Client: A tryptophan at the very end of the chain marks the site on my target, an HTH cro/C1-type domain-containing protein from Pseudomonadota.

Target: MSSHQALVTPSQLGLILQATRKTHSLSQAALAKRIGLSQSRVSQLEQHAEELSVGQLLAWCAALDLQLAIGTRDGSADAQRFTEW

Starting minibinder: EITIRFTVKGETFSLTLNEHYYDKEGDLIVNIFLVEYEPTDDDDELGDPIKVFNVIVRISKGKPYYAFQPNNPSYSKEVLKEIKKNVKKILKLL

Predicted complex (target, then binder):
Amino acid sequence: MSSHQALVTPSQLGLILQATRKTHSLSQAALAKRIGLSQSRVSQLEQHAEELSVGQLLAWCAALDLQLAIGTRDGSADAQRFTEW
Amino acid sequence: EITIRFTVKGETFSLTLNEHYYDKEGDLIVNIFLVEYEPTDDDDELGDPIKVFNVIVRISKGKPYYAFQPNNPSYSKEVLKEIKKNVKKILKLL
């Protein structure tokens, strides 16, 4: 059971995708083969995630067992309870 | 862009201010992106990102509260203390 991570910037997205790929022990070439891109294109998109099409992003998420969801800022059903600092 | 990099117990991290806004209750919400980097043989070289989290800080009536997304990391107390210290540095810039 886990909550979602809010996605705000393309550079954040690129780092998330890269770190998640590494969690799966996948090379850029292996991921590229799974989603129908060249290794060099995967490398480029990890550094410039603003260039991802919506379709590429969804395919990438599916390949990495990630779910993309859209919700309101205050309406998330899975909102994490806050802890006093 | 506000980014702080720091090392604790041989692990290198970055914290980046993603956004901040007031929610409908009037509390300040601050989203800070935490990245842990793979260790390298060269202290001047930053490794690849291997773990990522959002640190969500809610400031309610002047008191800070926090949550991690997507889940709580398993960092030691010492590492968490250093993360909190650096989050506070970002908050002071707001």

Consultant: That is the target's Trp85, lying against the binder's helix and sheet. Every structure and change in binding here is computed, not measured. Each variant is compared with the template, the best binder so far.

Client: Could valine in place of Ile50 and glutamine in place of Pro70 boost binding? Ile50 grazes a target helix; Pro70 hydrogen-bonds through its backbone to target Ser3 and touches Gln5.

Consultant: No, predicted binding falls sharply. No reliable complex emerges. Proline's rigidity may hold that loop in position, but either swap could be responsible.

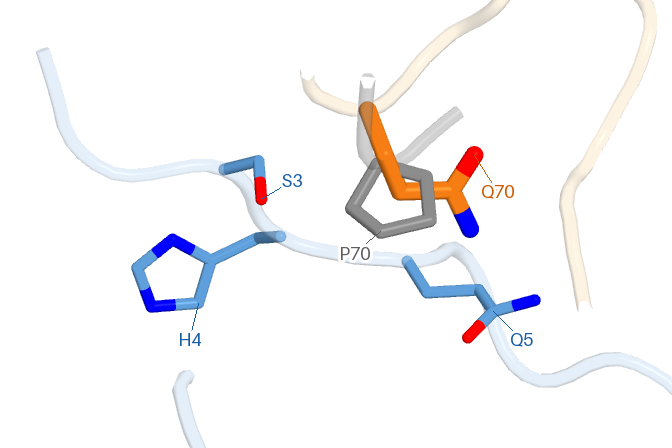
Glutamine in place of Pro70 near target Ser3, His4 and Gln5, with the old side chain gray, the new orange and the target blue. Only one of the repeated predictions is pictured each time, with dashes for its possible hydrogen bonds; only those that persist from model to model count as bonds in the text.

Client: Rate aspartate in place of Asn72, a loop residue without lasting target contact, as positive, negative or null for affinity.

Consultant: Null, by prediction. Aspartate finds no partner either, which may explain the indifference.

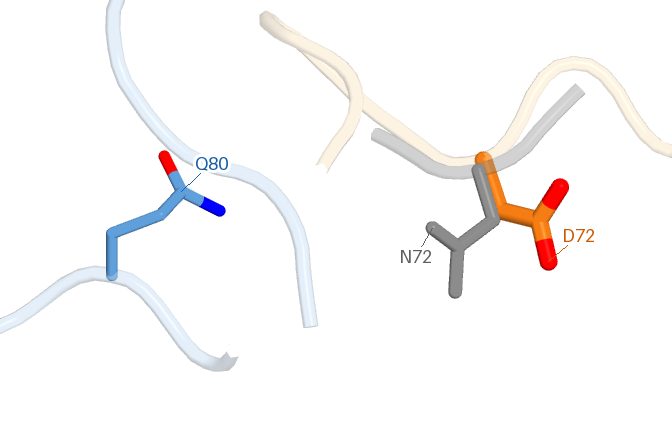
Aspartate in place of Asn72, with target Gln80.

Client: What do lysine in place of Glu25 and arginine in place of Tyr65 do? Glu25, in a loop, has no stable contact; Tyr65 lies against target Phe82, Thr83 and Glu84.

Consultant: They strengthen predicted binding, and both enter the template. Arg65 still meets Phe82 and Thr83 and forms a salt bridge with Glu84, while Lys25 stays unengaged. The bridge may help, as may the shift in overall charge.

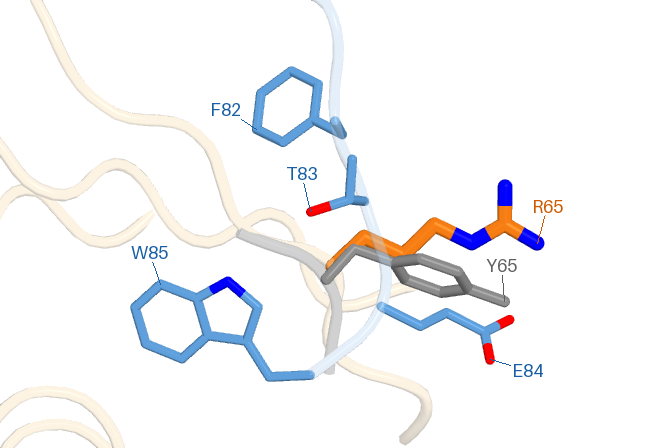
Arginine in place of Tyr65, beside target Phe82 through Trp85.

Client: Would leucine in place of Phe68 and arginine in place of Lys88 make binding worse or better? Phe68 touches target Trp85 and bonds through its backbone to Gln80; Lys88, in the helix, brushes Trp85.

Consultant: Far worse, as modelled. Leu68 keeps Trp85 but loses the Gln80 bond, and Arg88 makes no lasting contact. Either could loosen the hold on the target's tail.

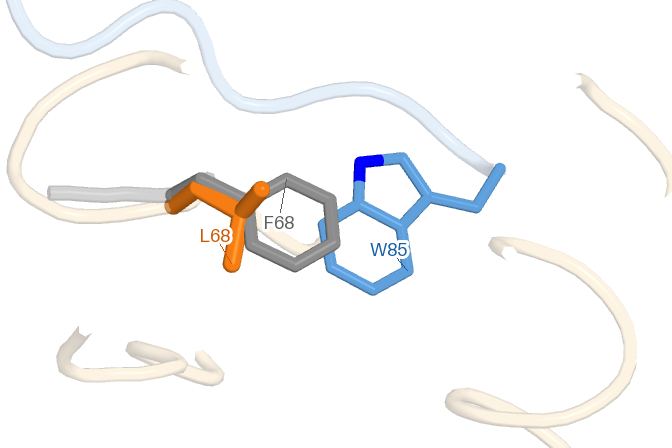
Leucine in place of Phe68, beside target Trp85.

Client: Could leucine in place of Glu19 and isoleucine in place of Phe53 boost binding? Glu19 touches target Val8 and pairs with Arg73; Phe53 grazes target Gln5.

Consultant: No, binding is expected to drop. Leu19 keeps Val8 without the salt bridge, a plausible cost, while Ile53 still only skims Gln5.

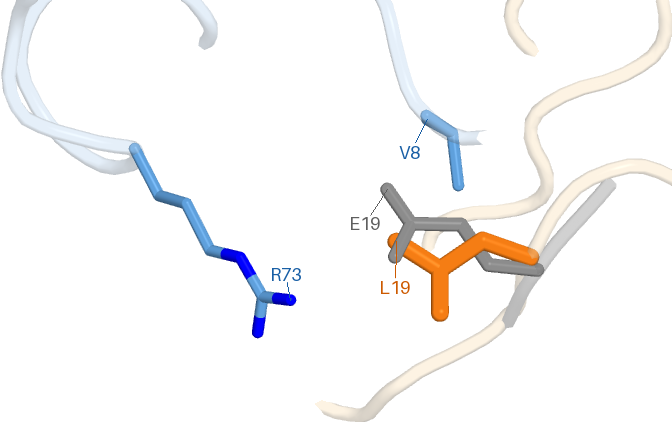
Leucine in place of Glu19, with target Val8 and Arg73.

Client: Rate lysine in place of Phe33 with tyrosine in place of Arg65. Phe33 covers Gln12, Leu15 and Ile16 on a target helix; Arg65 pairs with target Glu84.

Consultant: Strongly negative, the predictions say. Lys33 loses Ile16, and Tyr65 touches Glu84 without a bridge. A charge on that greasy helix face is the likelier problem.

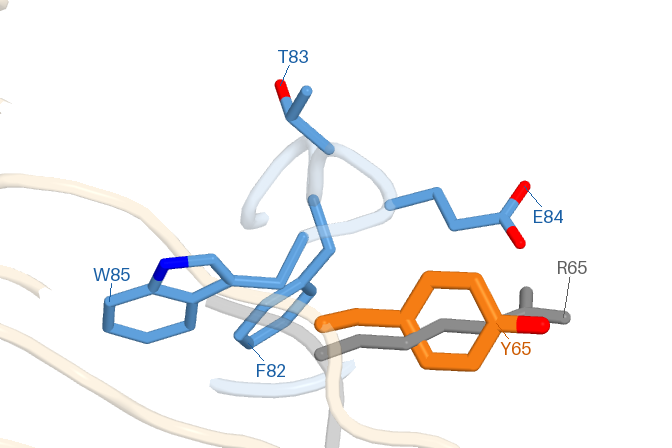
Tyrosine in place of Arg65, beside target Phe82 through Trp85.

Client: What does leucine in place of Asn18 do, again with tyrosine in place of Arg65? Asn18, on the second strand, touches target Val8 and hydrogen-bonds to Gln12.

Consultant: The pair strengthens modelled binding, so the template now carries Leu18, Lys25 and the original Tyr65. Leu18 rests on Val8 and Gln12, and binder Val57 and Pro64 regain target Trp85. Nonpolar packing may outweigh the lost polar bonds, though neither swap is isolated.

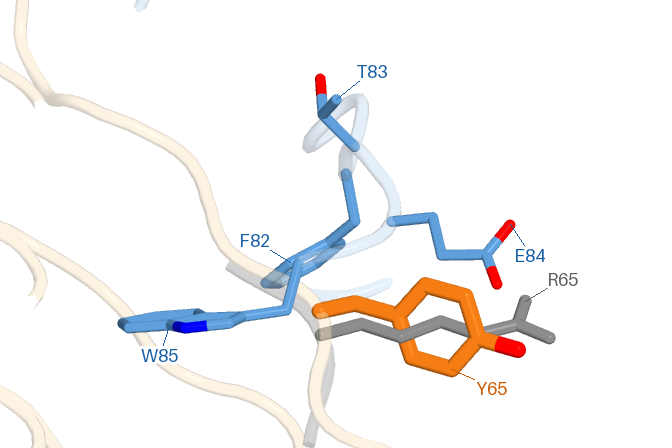
Tyrosine in place of Arg65, with target Phe82, Thr83, Glu84 and Trp85.

Client: Would glycine in place of Lys24 and glutamate in place of Arg58 be worse or better? Lys24 pairs with target Asp74; Arg58 leans on target Phe82.

Consultant: Much worse in the prediction, with no dependable binding arrangement. Removing positive charge near the target's acidic residues may contribute.

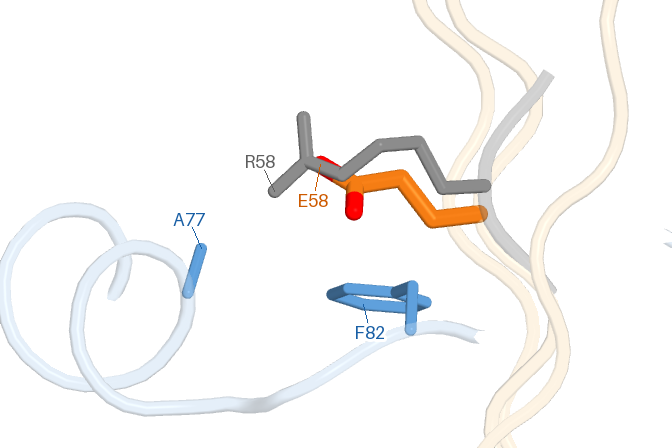
Glutamate in place of Arg58, overlaid on the template's pose, with target Ala77 and Phe82.

Client: Could serine in place of Glu19 and histidine in place of Phe33 help? These are the partners of target Arg73 and the Ile16 patch.

Consultant: No, computed binding declines. Ser19 loses the bridge and hardly reaches target Val8; His33 loses Ile16. Both are probably too small or polar for these spots.

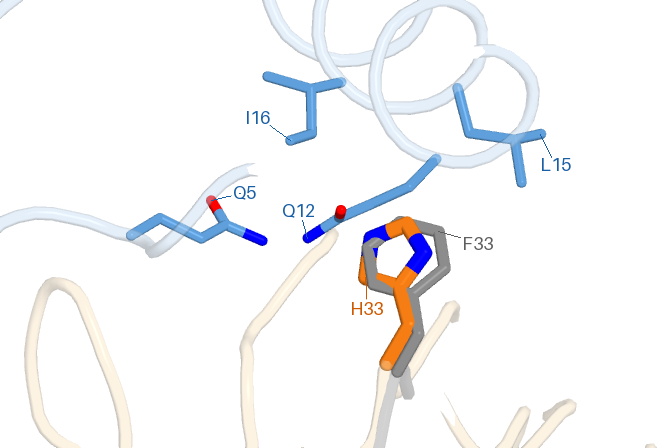
Histidine in place of Phe33, with target Gln5, Gln12, Leu15 and Ile16.

Client: Rate glutamine in place of Leu18 with phenylalanine in place of Tyr66. Leu18 meets target Val8 and Gln12; Tyr66 runs along target Thr83 to Trp85, pairing backbones with Thr83.

Consultant: Negative for predicted affinity. Phe66 keeps those contacts, and Gln18 even adds a hydrogen bond to target Thr9. The contacts don't explain the drop, though burying a polar amide could.

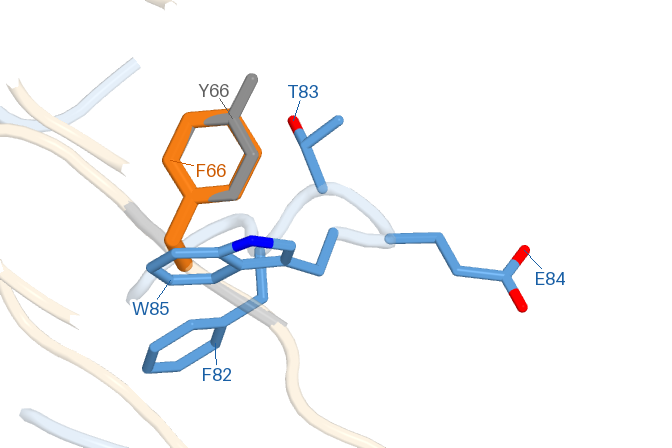
Phenylalanine in place of Tyr66, beside target Phe82 through Trp85.

Client: What does leucine in place of that same Tyr66 do, with asparagine in place of Lys63, which has no regular partner?

Consultant: Nothing notable; expected binding holds steady, and the template stays. Leu66 retains the backbone pairing with target Thr83 and contact with Trp85, suggesting the ring is dispensable.

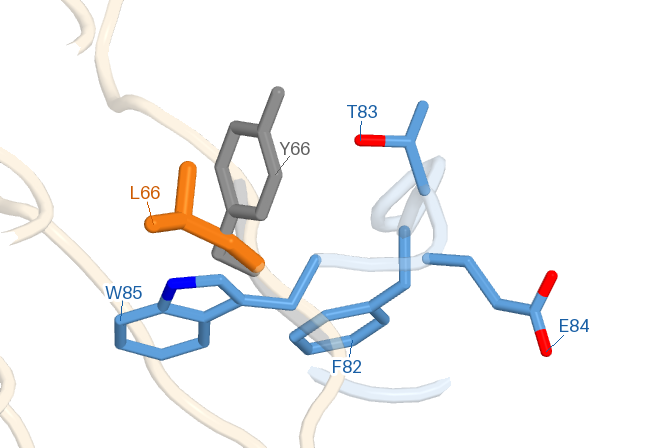
Leucine in place of Tyr66, beside target Phe82 through Trp85.

Client: Would alanine in place of Tyr21 and phenylalanine in place of Ile56 be worse or better? They touch target Arg73 and Phe82, respectively.

Consultant: Far worse, as computed. Ala21 loses Arg73, Phe56 adds target Ala6, and binder Asp48 parts from target Lys22. Lost packing or crowding by the new ring may shift the interface.

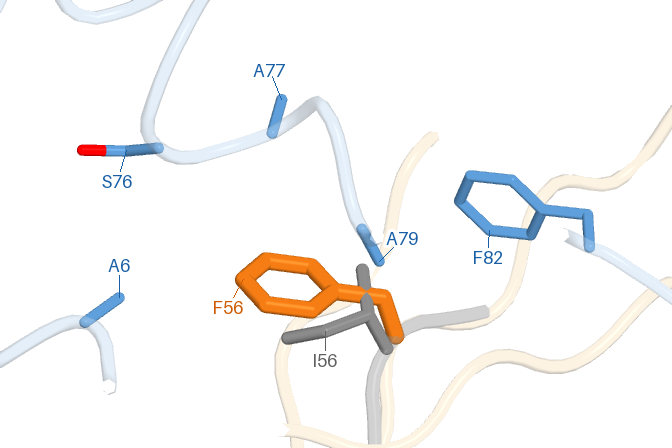
Phenylalanine in place of Ile56, among target Ala6, Ser76, Ala77, Ala79 and Phe82.

Client: Could glutamate in place of Asp48, the loop residue paired with target Lys22, boost binding?

Consultant: No, predicted binding stays level. Glutamate makes the same salt bridge, so either length seems to serve.

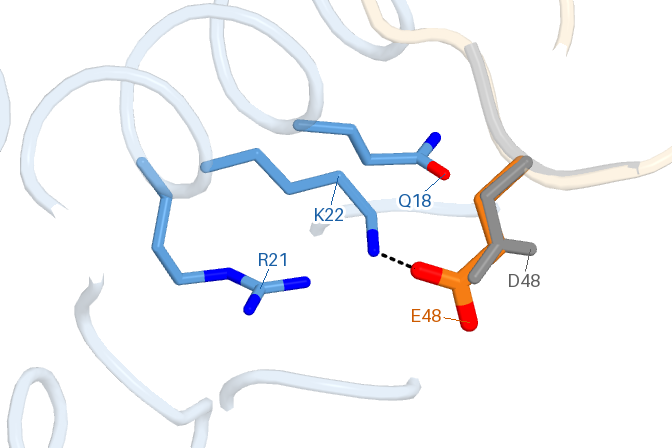
Glutamate in place of Asp48, with target Gln18, Arg21 and Lys22.

Client: Rate alanine in place of Lys63 with methionine in place of Ala67. Lys63 is unengaged; Ala67 nestles against target Gln80 and Phe82.

Consultant: Strongly negative, by prediction. No convincing complex forms. Methionine may not fit alanine's space, although it is not tried alone.

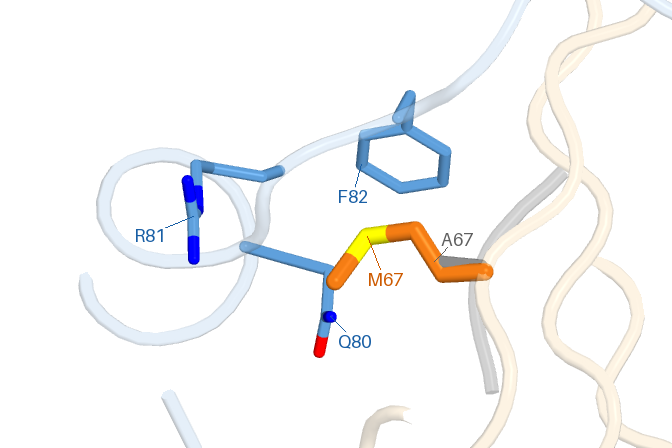
Methionine in place of Ala67, overlaid on the template's pose, with target Gln80, Arg81 and Phe82.

Client: What does threonine in place of Val52 do? This fourth-strand valine touches target Ile16 and Ala19.

Consultant: It strengthens predicted binding and joins the template. Thr52 gives up Ala19, keeps Ile16 and hydrogen-bonds to target Gln5. It probably benefits from keeping valine's branched shape while adding a hydroxyl.

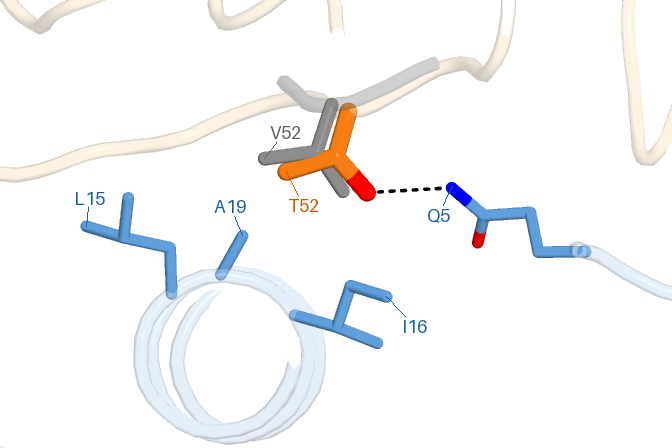
Threonine in place of Val52, with target Gln5, Leu15, Ile16 and Ala19.

Client: Would serine in place of that Thr52 be worse or better, with glutamate in place of Leu18, which rests on target Val8 and Gln12?

Consultant: Worse, as modelled. Ser52 keeps the bond to target Gln5 but loses Ile16; Glu18 adds a bond to target Thr9. The missing methyl group or a charge beside Val8 could account for it.

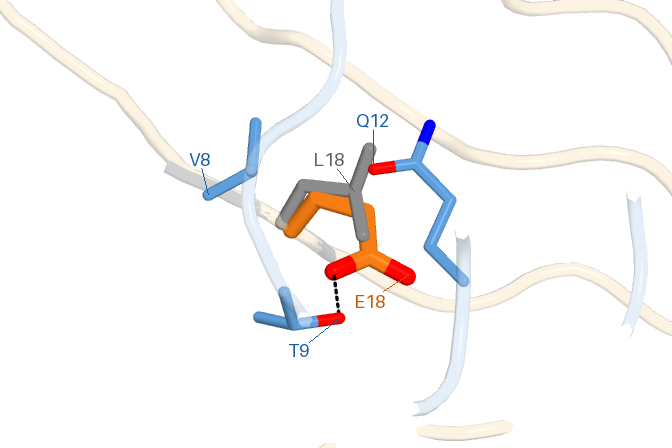
Glutamate in place of Leu18, with target Val8, Thr9 and Gln12.

Client: Could histidine in place of Leu18 and leucine in place of Phe33 boost binding? Together, the old residues cover target Val8, Gln12, Leu15 and Ile16.

Consultant: No, expected binding drops steeply. His18 keeps Val8 and Gln12, but Leu33 reaches only Gln12, suggesting that a nonpolar side chain there also needs breadth.

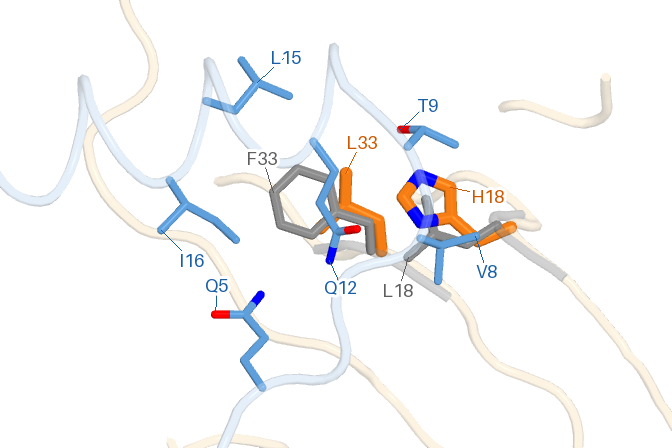
Leucine in place of Phe33 and histidine in place of Leu18, with target Val8, Gln12, Leu15 and Ile16.

Client: Which design is best overall?

Consultant: The one with leucine in place of Asn18, lysine in place of Glu25 and threonine in place of Val52, predicted to bind far better than the start.

Its sequence: EITIRFTVKGETFSLTLLEHYYDKKGDLIVNIFLVEYEPTDDDDELGDPIKTFNVIVRISKGKPYYAFQPNNPSYSKEVLKEIKKNVKKILKLL

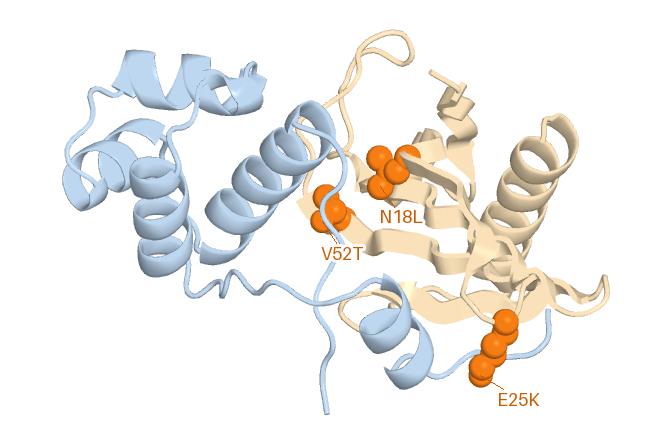
The final complex, target pale blue and binder pale orange, with side chains that differ from the start as orange spheres.

Client: What does this target want from a binder?

Consultant: The predictions favor a broad nonpolar ring at binder position 33 over target Leu15 and Ile16, leucine at 18 beside Val8, and threonine at 52 between Gln5 and Ile16. They also favor matched charges: binder Glu19 with target Arg73, Lys24 with Asp74, and either acid at 48 with Lys22.

The target's tail is held by backbone pairing at binder position 66 and packing around its Phe82 and Trp85. Paired swaps leave the blame uncertain, but the predictions argue against extra bulk at 56 or 67, polar residues at 18 or 33, and giving up the binder's Tyr21, Arg58, Phe68 or Pro70.